The target is the PpiC domain of the chaperone SurA from Colwellia psychrerythraea.

Target sequence: VEEVKASHILIKPSIILSDEKAKSLLQGFLNQIDAGEATFEELAKEHSEGPTSVRGGDLGWADPKNYDPAFTEALATMKKGGYHKPFRSSFGWHIIKLED

Starting minibinder: SKMSLAEIKAKRAALAKYKPKLGPEGQELFDENNARLDENFARVEKGVDPEASLAEAQKAANEQEDLVKMMLGRQ

This is the structural model for those sequences.
């Protein structure tokens, strides 16, 4: 069984938050993480609209083939310890951290 | 759109079959959301802040649905 441990941050576009602004916000989070100014987990707790926000975006161990197709596709391009640039799913815009 | 208590309970019931398909962490989150639903259902039925409690219950049910769809590939 191929399982991965991943976390995500979700920003949902709305009438007051365009797709472009949601994507830009997530890129800003990645920039802050890269600069050492914030952690992925802190930003998830403060900003994520995803179902695991209170746990720092942690989705736990899971078979990536079971995820939403956009997640499965994004995870397939990643290396352990890496981050994925903002991407769109039916839920909104995401970034992912692949821990293992 | 706003859902009735009965509609929220029906959504929760429809999602129950997916719990066994989640991994351990997913099941834990599923259970946490169910606890939120139980708390707010009880508050609505007792008349304790019923409008706010119903809104919170709807939010919890929608988060449960998102969890299932995201982790199990439902679209």

All structures and outcomes here are computed predictions about the interface, and none has been checked by experiment.

The first candidate, E63Q, scores above the starting design. In the binder's third helix, E63 only grazes the target's P51. Q63 rests against that proline and hydrogen bonds to the target's S53 and the backbone of G50. An amide can donate hydrogen bonds where a carboxylate cannot, which probably suits this loop better. The candidate becomes the template, meaning the best design so far, on which the next swap is made.

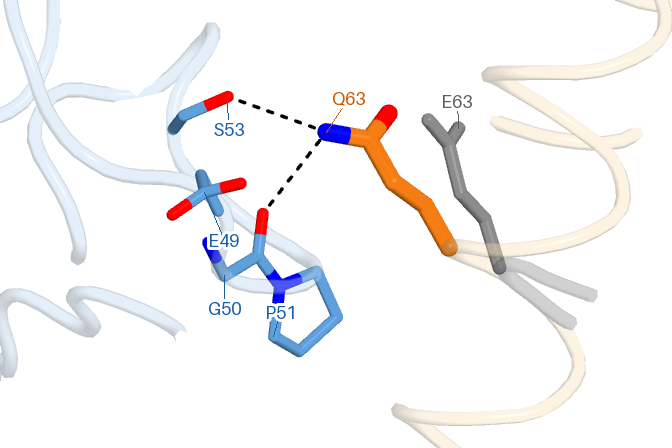
E63Q beside target residues E49, G50, P51 and S53, with the old side chain in gray, the new one in orange and the target's residues in blue. Each close-up shows one of several predicted models, with close polar atoms joined by dashes; the text goes by what most predictions agree on, which may be fewer bonds.

With L29I, in the second helix, predicted affinity is much higher. Leucine and isoleucine both lie against the target's T52, R55 and L59, and elsewhere the binder's M71 picks up contact with L59. The β-branched shape may fit this patch more snugly, but such similar contacts hardly explain so large a gain. I29 joins the template.

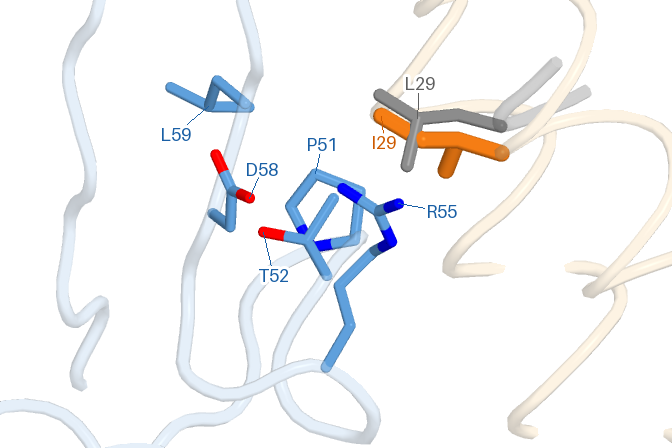
L29I among target residues P51, T52, R55, D58 and L59.

E32I, a turn further along that helix, is predicted to be very harmful. The binder's E32 forms a salt bridge with the target's R55, whereas isoleucine touches the arginine without offering it a countercharge. The binder's D66 also loses contact with the target's P51. The missing charge pair is the likeliest cause, and the template keeps E32.

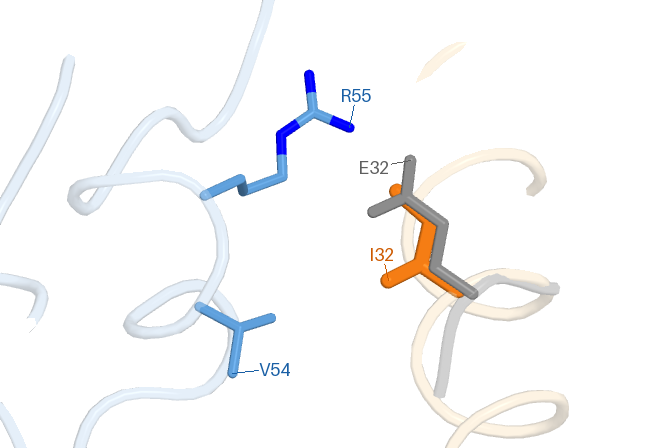
E32I next to the target's V54 and R55.

In the third helix, L67W underperforms badly in silico. The leucine sits on the target's P51, and tryptophan extends to T52 and L59 as well. Meanwhile the binder's I29 and M71 both lose their hold on L59. The bulky indole seems to make its new contacts by displacing its neighbors, so reaching more of the target need not be an advantage. The swap is dropped.

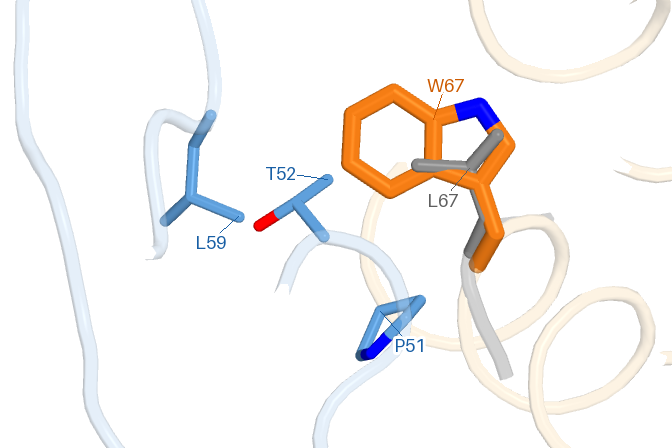
L67W with target residues P51, T52 and L59.

The candidate carrying M70R scores far below the template. From the third helix, M70 nestles among the target's H8, P51, F71 and F91, and its backbone hydrogen bonds to that of the target's D68. The arginine variant cannot be placed reliably on the target, so its contacts are unknown. A reasonable inference is that this largely nonpolar, aromatic pocket does not accept a buried charge. M70 stays.

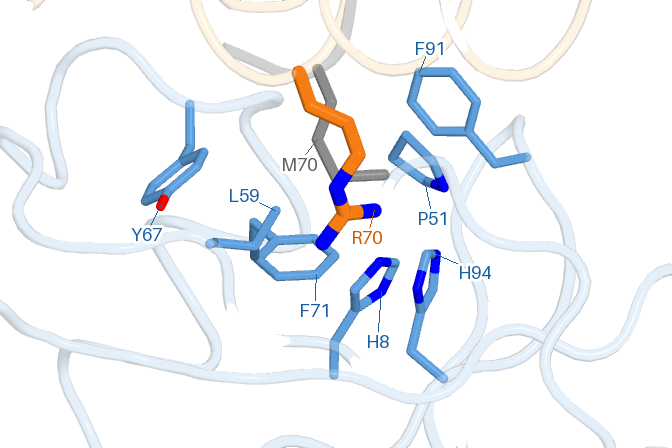
M70R overlaid on the template's pose, with target residues including H8, P51, F71 and F91.

L22F, in the binder loop ahead of the second helix, lowers predicted affinity. Neither side chain makes lasting contact with the target, although the binder's D66 slips off the target's P51. A larger ring could disturb the binder's own packing, but the contacts leave the cause open. The template retains L22.

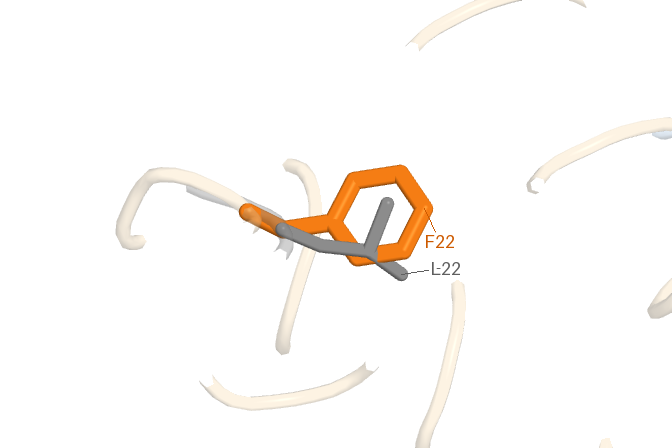
L22F on the binder, with no target residue near enough to be drawn.

Shortening an acid in the second helix, E25D, is predicted to be helpful. E25 leans on the target's G60 and W61 and hydrogen bonds to the W61 backbone. Aspartate keeps that bond and the G60 contact but gives up the packing against W61, and the binder's M71 parts from the target's L59. With no new contact to credit, one possibility is that a shorter side chain sacrifices less freedom in making the same bond. D25 is carried forward.

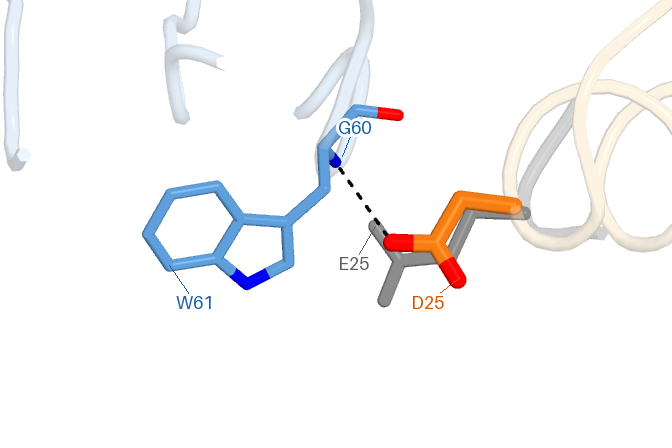
E25D alongside the target's G60 and W61.

R74N, in the binder's C-terminal tail, scores about level with the template. Both residues form a main-chain hydrogen bond with the target's N66. Arginine also lies against N66 and P69, while asparagine instead hydrogen bonds to the target backbone at K65 and Y67. The trade of packing for polar contacts appears to be even, and R74 remains.

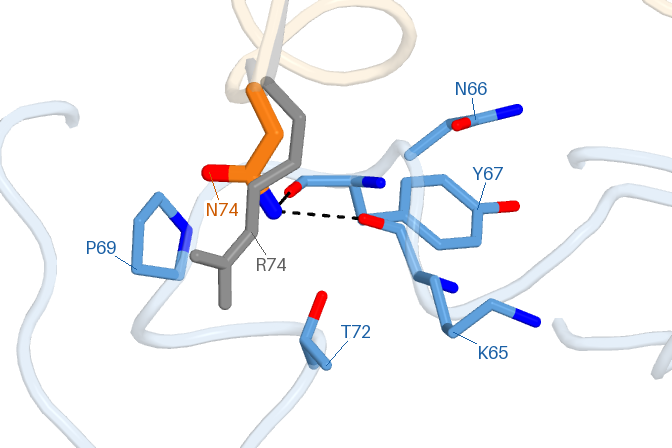
R74N near target residues K65, N66, Y67 and P69.

Back in the third helix, D66I is predicted to be harmless, though no improvement. D66 forms a salt bridge with the target's K12 and touches P51 and F91. Isoleucine loses the bridge, keeps the packing and adds the target's L10. In addition, the binder's N33 gains a hydrogen bond to the P51 backbone, and its Q63 settles against the target's G50. These gains plausibly offset the lost charge pair. The template keeps D66.

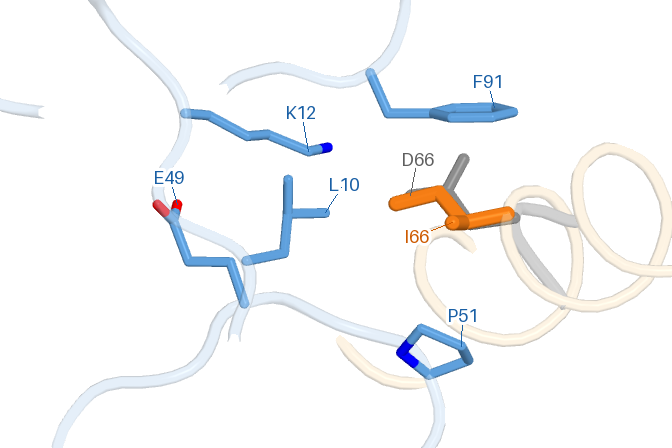
D66I among the target's L10, K12, E49, P51 and F91.

The combination A60V/L67G/L72Y outperforms the template in silico. Position 60, in the third helix, has no stable target contact with either residue. G67 only brushes the target's P51, where leucine packed, while in the tail Y72 lies against the target's N66, which L72 scarcely reached. Other binder residues adjust: N33 bonds to the P51 backbone, Q63 gains packing on G50 but loses its bond to S53, and D66 leaves P51. The tyrosine contact or the extra room at 67 could be responsible, but no swap here is tested alone. All three enter the template.

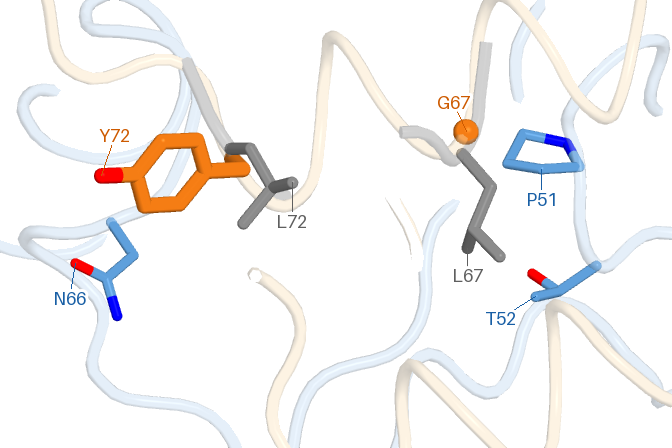
L67G and L72Y with target residues P51, T52 and N66.

Lengthening an acid, D66E, gives a much lower predicted affinity. Locally little changes, since glutamate still pairs with the target's K12 and touches F91. However, the binder's Q63 loses its hydrogen bond to the target's G50 and its packing on G50 and P51. New contacts from the binder's M71 to L59 and from its R74 to N66 do not make up for this. Since isoleucine is tolerated here on an earlier template, the trouble may be length: keeping the bridge with a longer arm could shift the helix away from the G50 loop. D66 is retained.

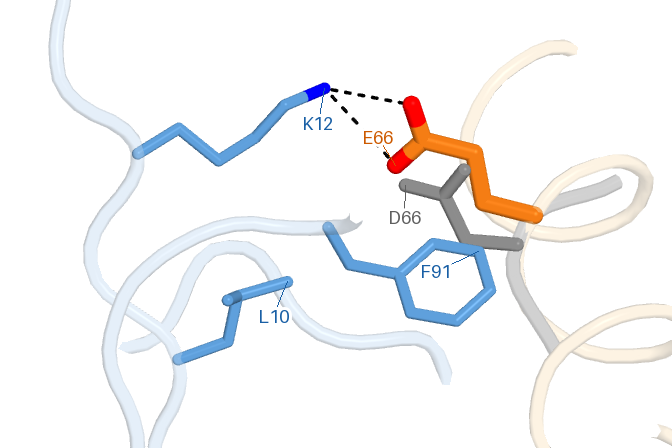
D66E beside target residues L10, K12 and F91.

R36L, in the second helix, scores far below the template. Both side chains touch the target's V54, which might look like a natural partner for leucine. Elsewhere, the binder's Q63 comes off the target's P51, and its R74 gains a hydrogen bond to the target's K65 backbone. These small shifts do not readily account for the drop, though arginine's reach or charge may matter. R36 stays in place.

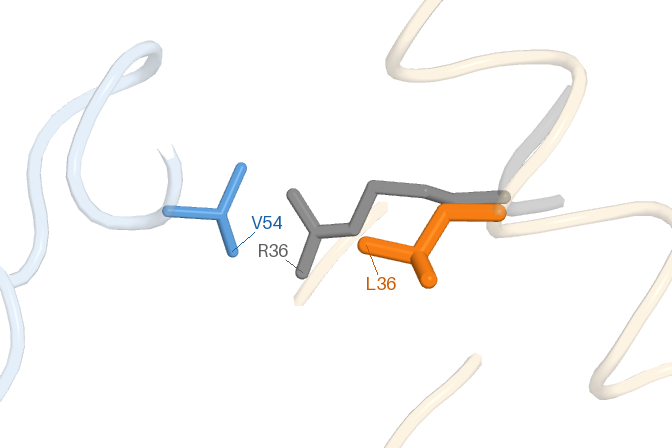
R36L next to the target's V54.

D25N/I29R/Q63D is predicted to be severely harmful. In the template, D25 and Q63 hydrogen bond to the target backbone at W61 and G50, and I29 covers the target's T52, R55 and L59. No dependable bound arrangement emerges for the candidate. An arginine at 29 could repel R55, and an aspartate at 63 cannot donate a hydrogen bond, but the blame cannot be divided among the swaps. None is kept.

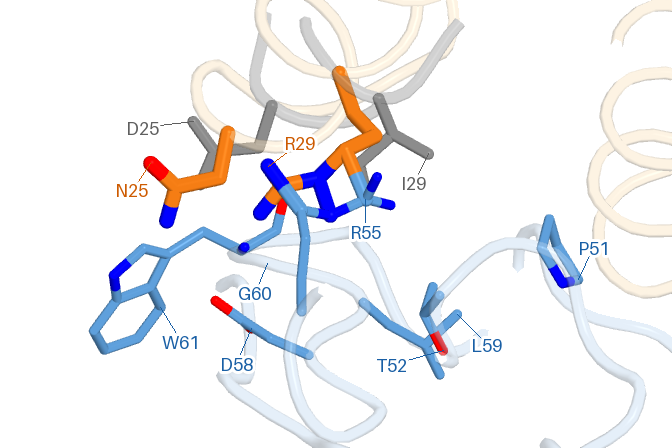
I29R and D25N with target residues including T52, R55, L59, G60 and W61.

At the end of the third helix, M71L underperforms in silico. Methionine contacts the target's Y67, and leucine touches both Y67 and L59, so the contacts alone would not suggest a loss. Perhaps the slender, flexible methionine adapts to this surface better than a branched side chain does. The template holds on to M71.

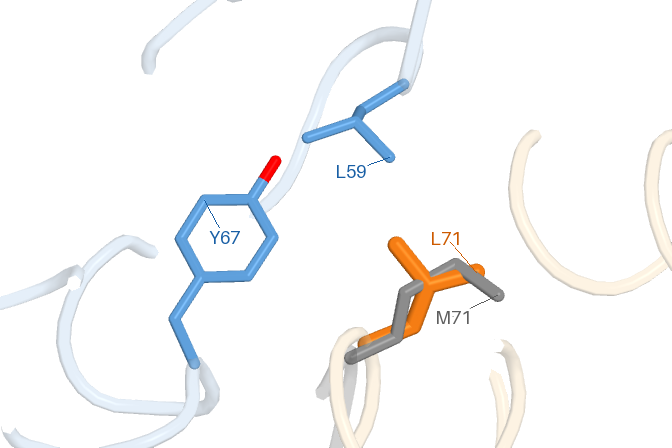
M71L with the target's L59 and Y67.

For E32D/K69E/R74L, predicted affinity is far lower. D32 still forms the salt bridge with the target's R55, and E69, in the third helix, rests on the target's F91 as lysine does. L74 loses arginine's hydrogen bond to the target's N66 and finds no lasting partner, while the binder's Q75 gains a bond to the target's S90. A shorter reach at 32, the reversed charge at 69 or the lost bond at 74 could each contribute. The whole set is discarded.

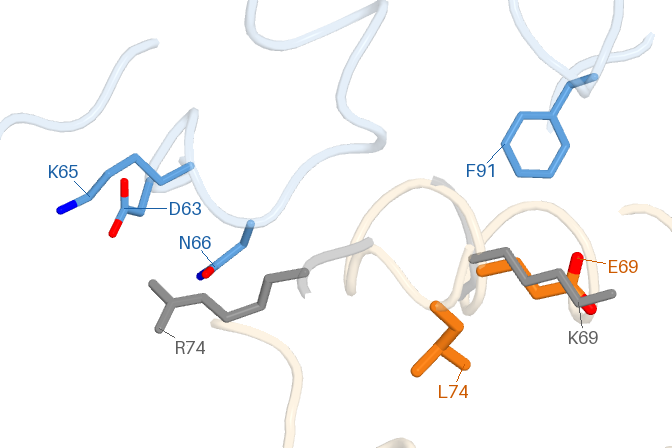
K69E and R74L near target residues D63, K65, N66 and F91.

M70I leaves predicted affinity essentially unchanged. Isoleucine no longer reaches the target's H8, but it keeps the packing against P51, F71 and F91 and the main-chain bond to D68. Set beside M70R, this suggests that the pocket needs a nonpolar occupant and allows some latitude in shape. M70 is kept.

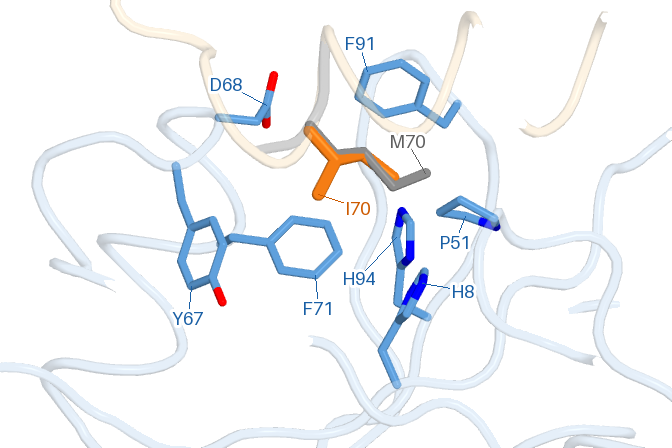
M70I among target residues including H8, P51, D68, F71 and F91.

The best design overall carries E25D/L29I/A60V/E63Q/L67G/L72Y. It scores far above the start, and its interface is predicted with confidence.

Final sequence: SKMSLAEIKAKRAALAKYKPKLGPDGQEIFDENNARLDENFARVEKGVDPEASLAEAQKVANQQEDGVKMMYGRQ

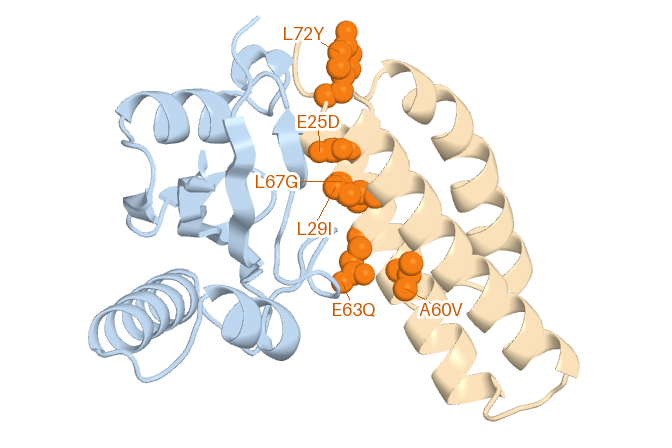
The whole final complex, with the target in pale blue, the binder in pale orange and side chains that differ from the start as orange spheres.

For this target, the predictions favor an interface carried by the binder's second and third helices and its tail. On the second helix, they prefer a short hydrogen bond acceptor, D25, for the target's W61 backbone, and isoleucine at 29 against T52, R55 and L59. They also favor glutamate at 32 to pair with the target's R55, and arginine over leucine at 36 beside its V54.

On the third helix, they favor an amide at 63 for the target's G50 and P51, methionine or isoleucine at 70 in the pocket by F71 and F91, and methionine at 71 against Y67. Binder position 66 can use either aspartate to pair with K12 or isoleucine to pack on L10. The binder's V60, G67 and Y72 are supported only as a group. Its tail follows the target's N66, with arginine or asparagine serving about equally at 74.

The predictions argue against a positive charge at 70, a bulky ring at 67, glutamate at 66, leucine at 71 and phenylalanine at 22. They also disfavor replacing the charged residues at 32 and 36 with branched hydrophobic ones, even where the replacement still touches the target.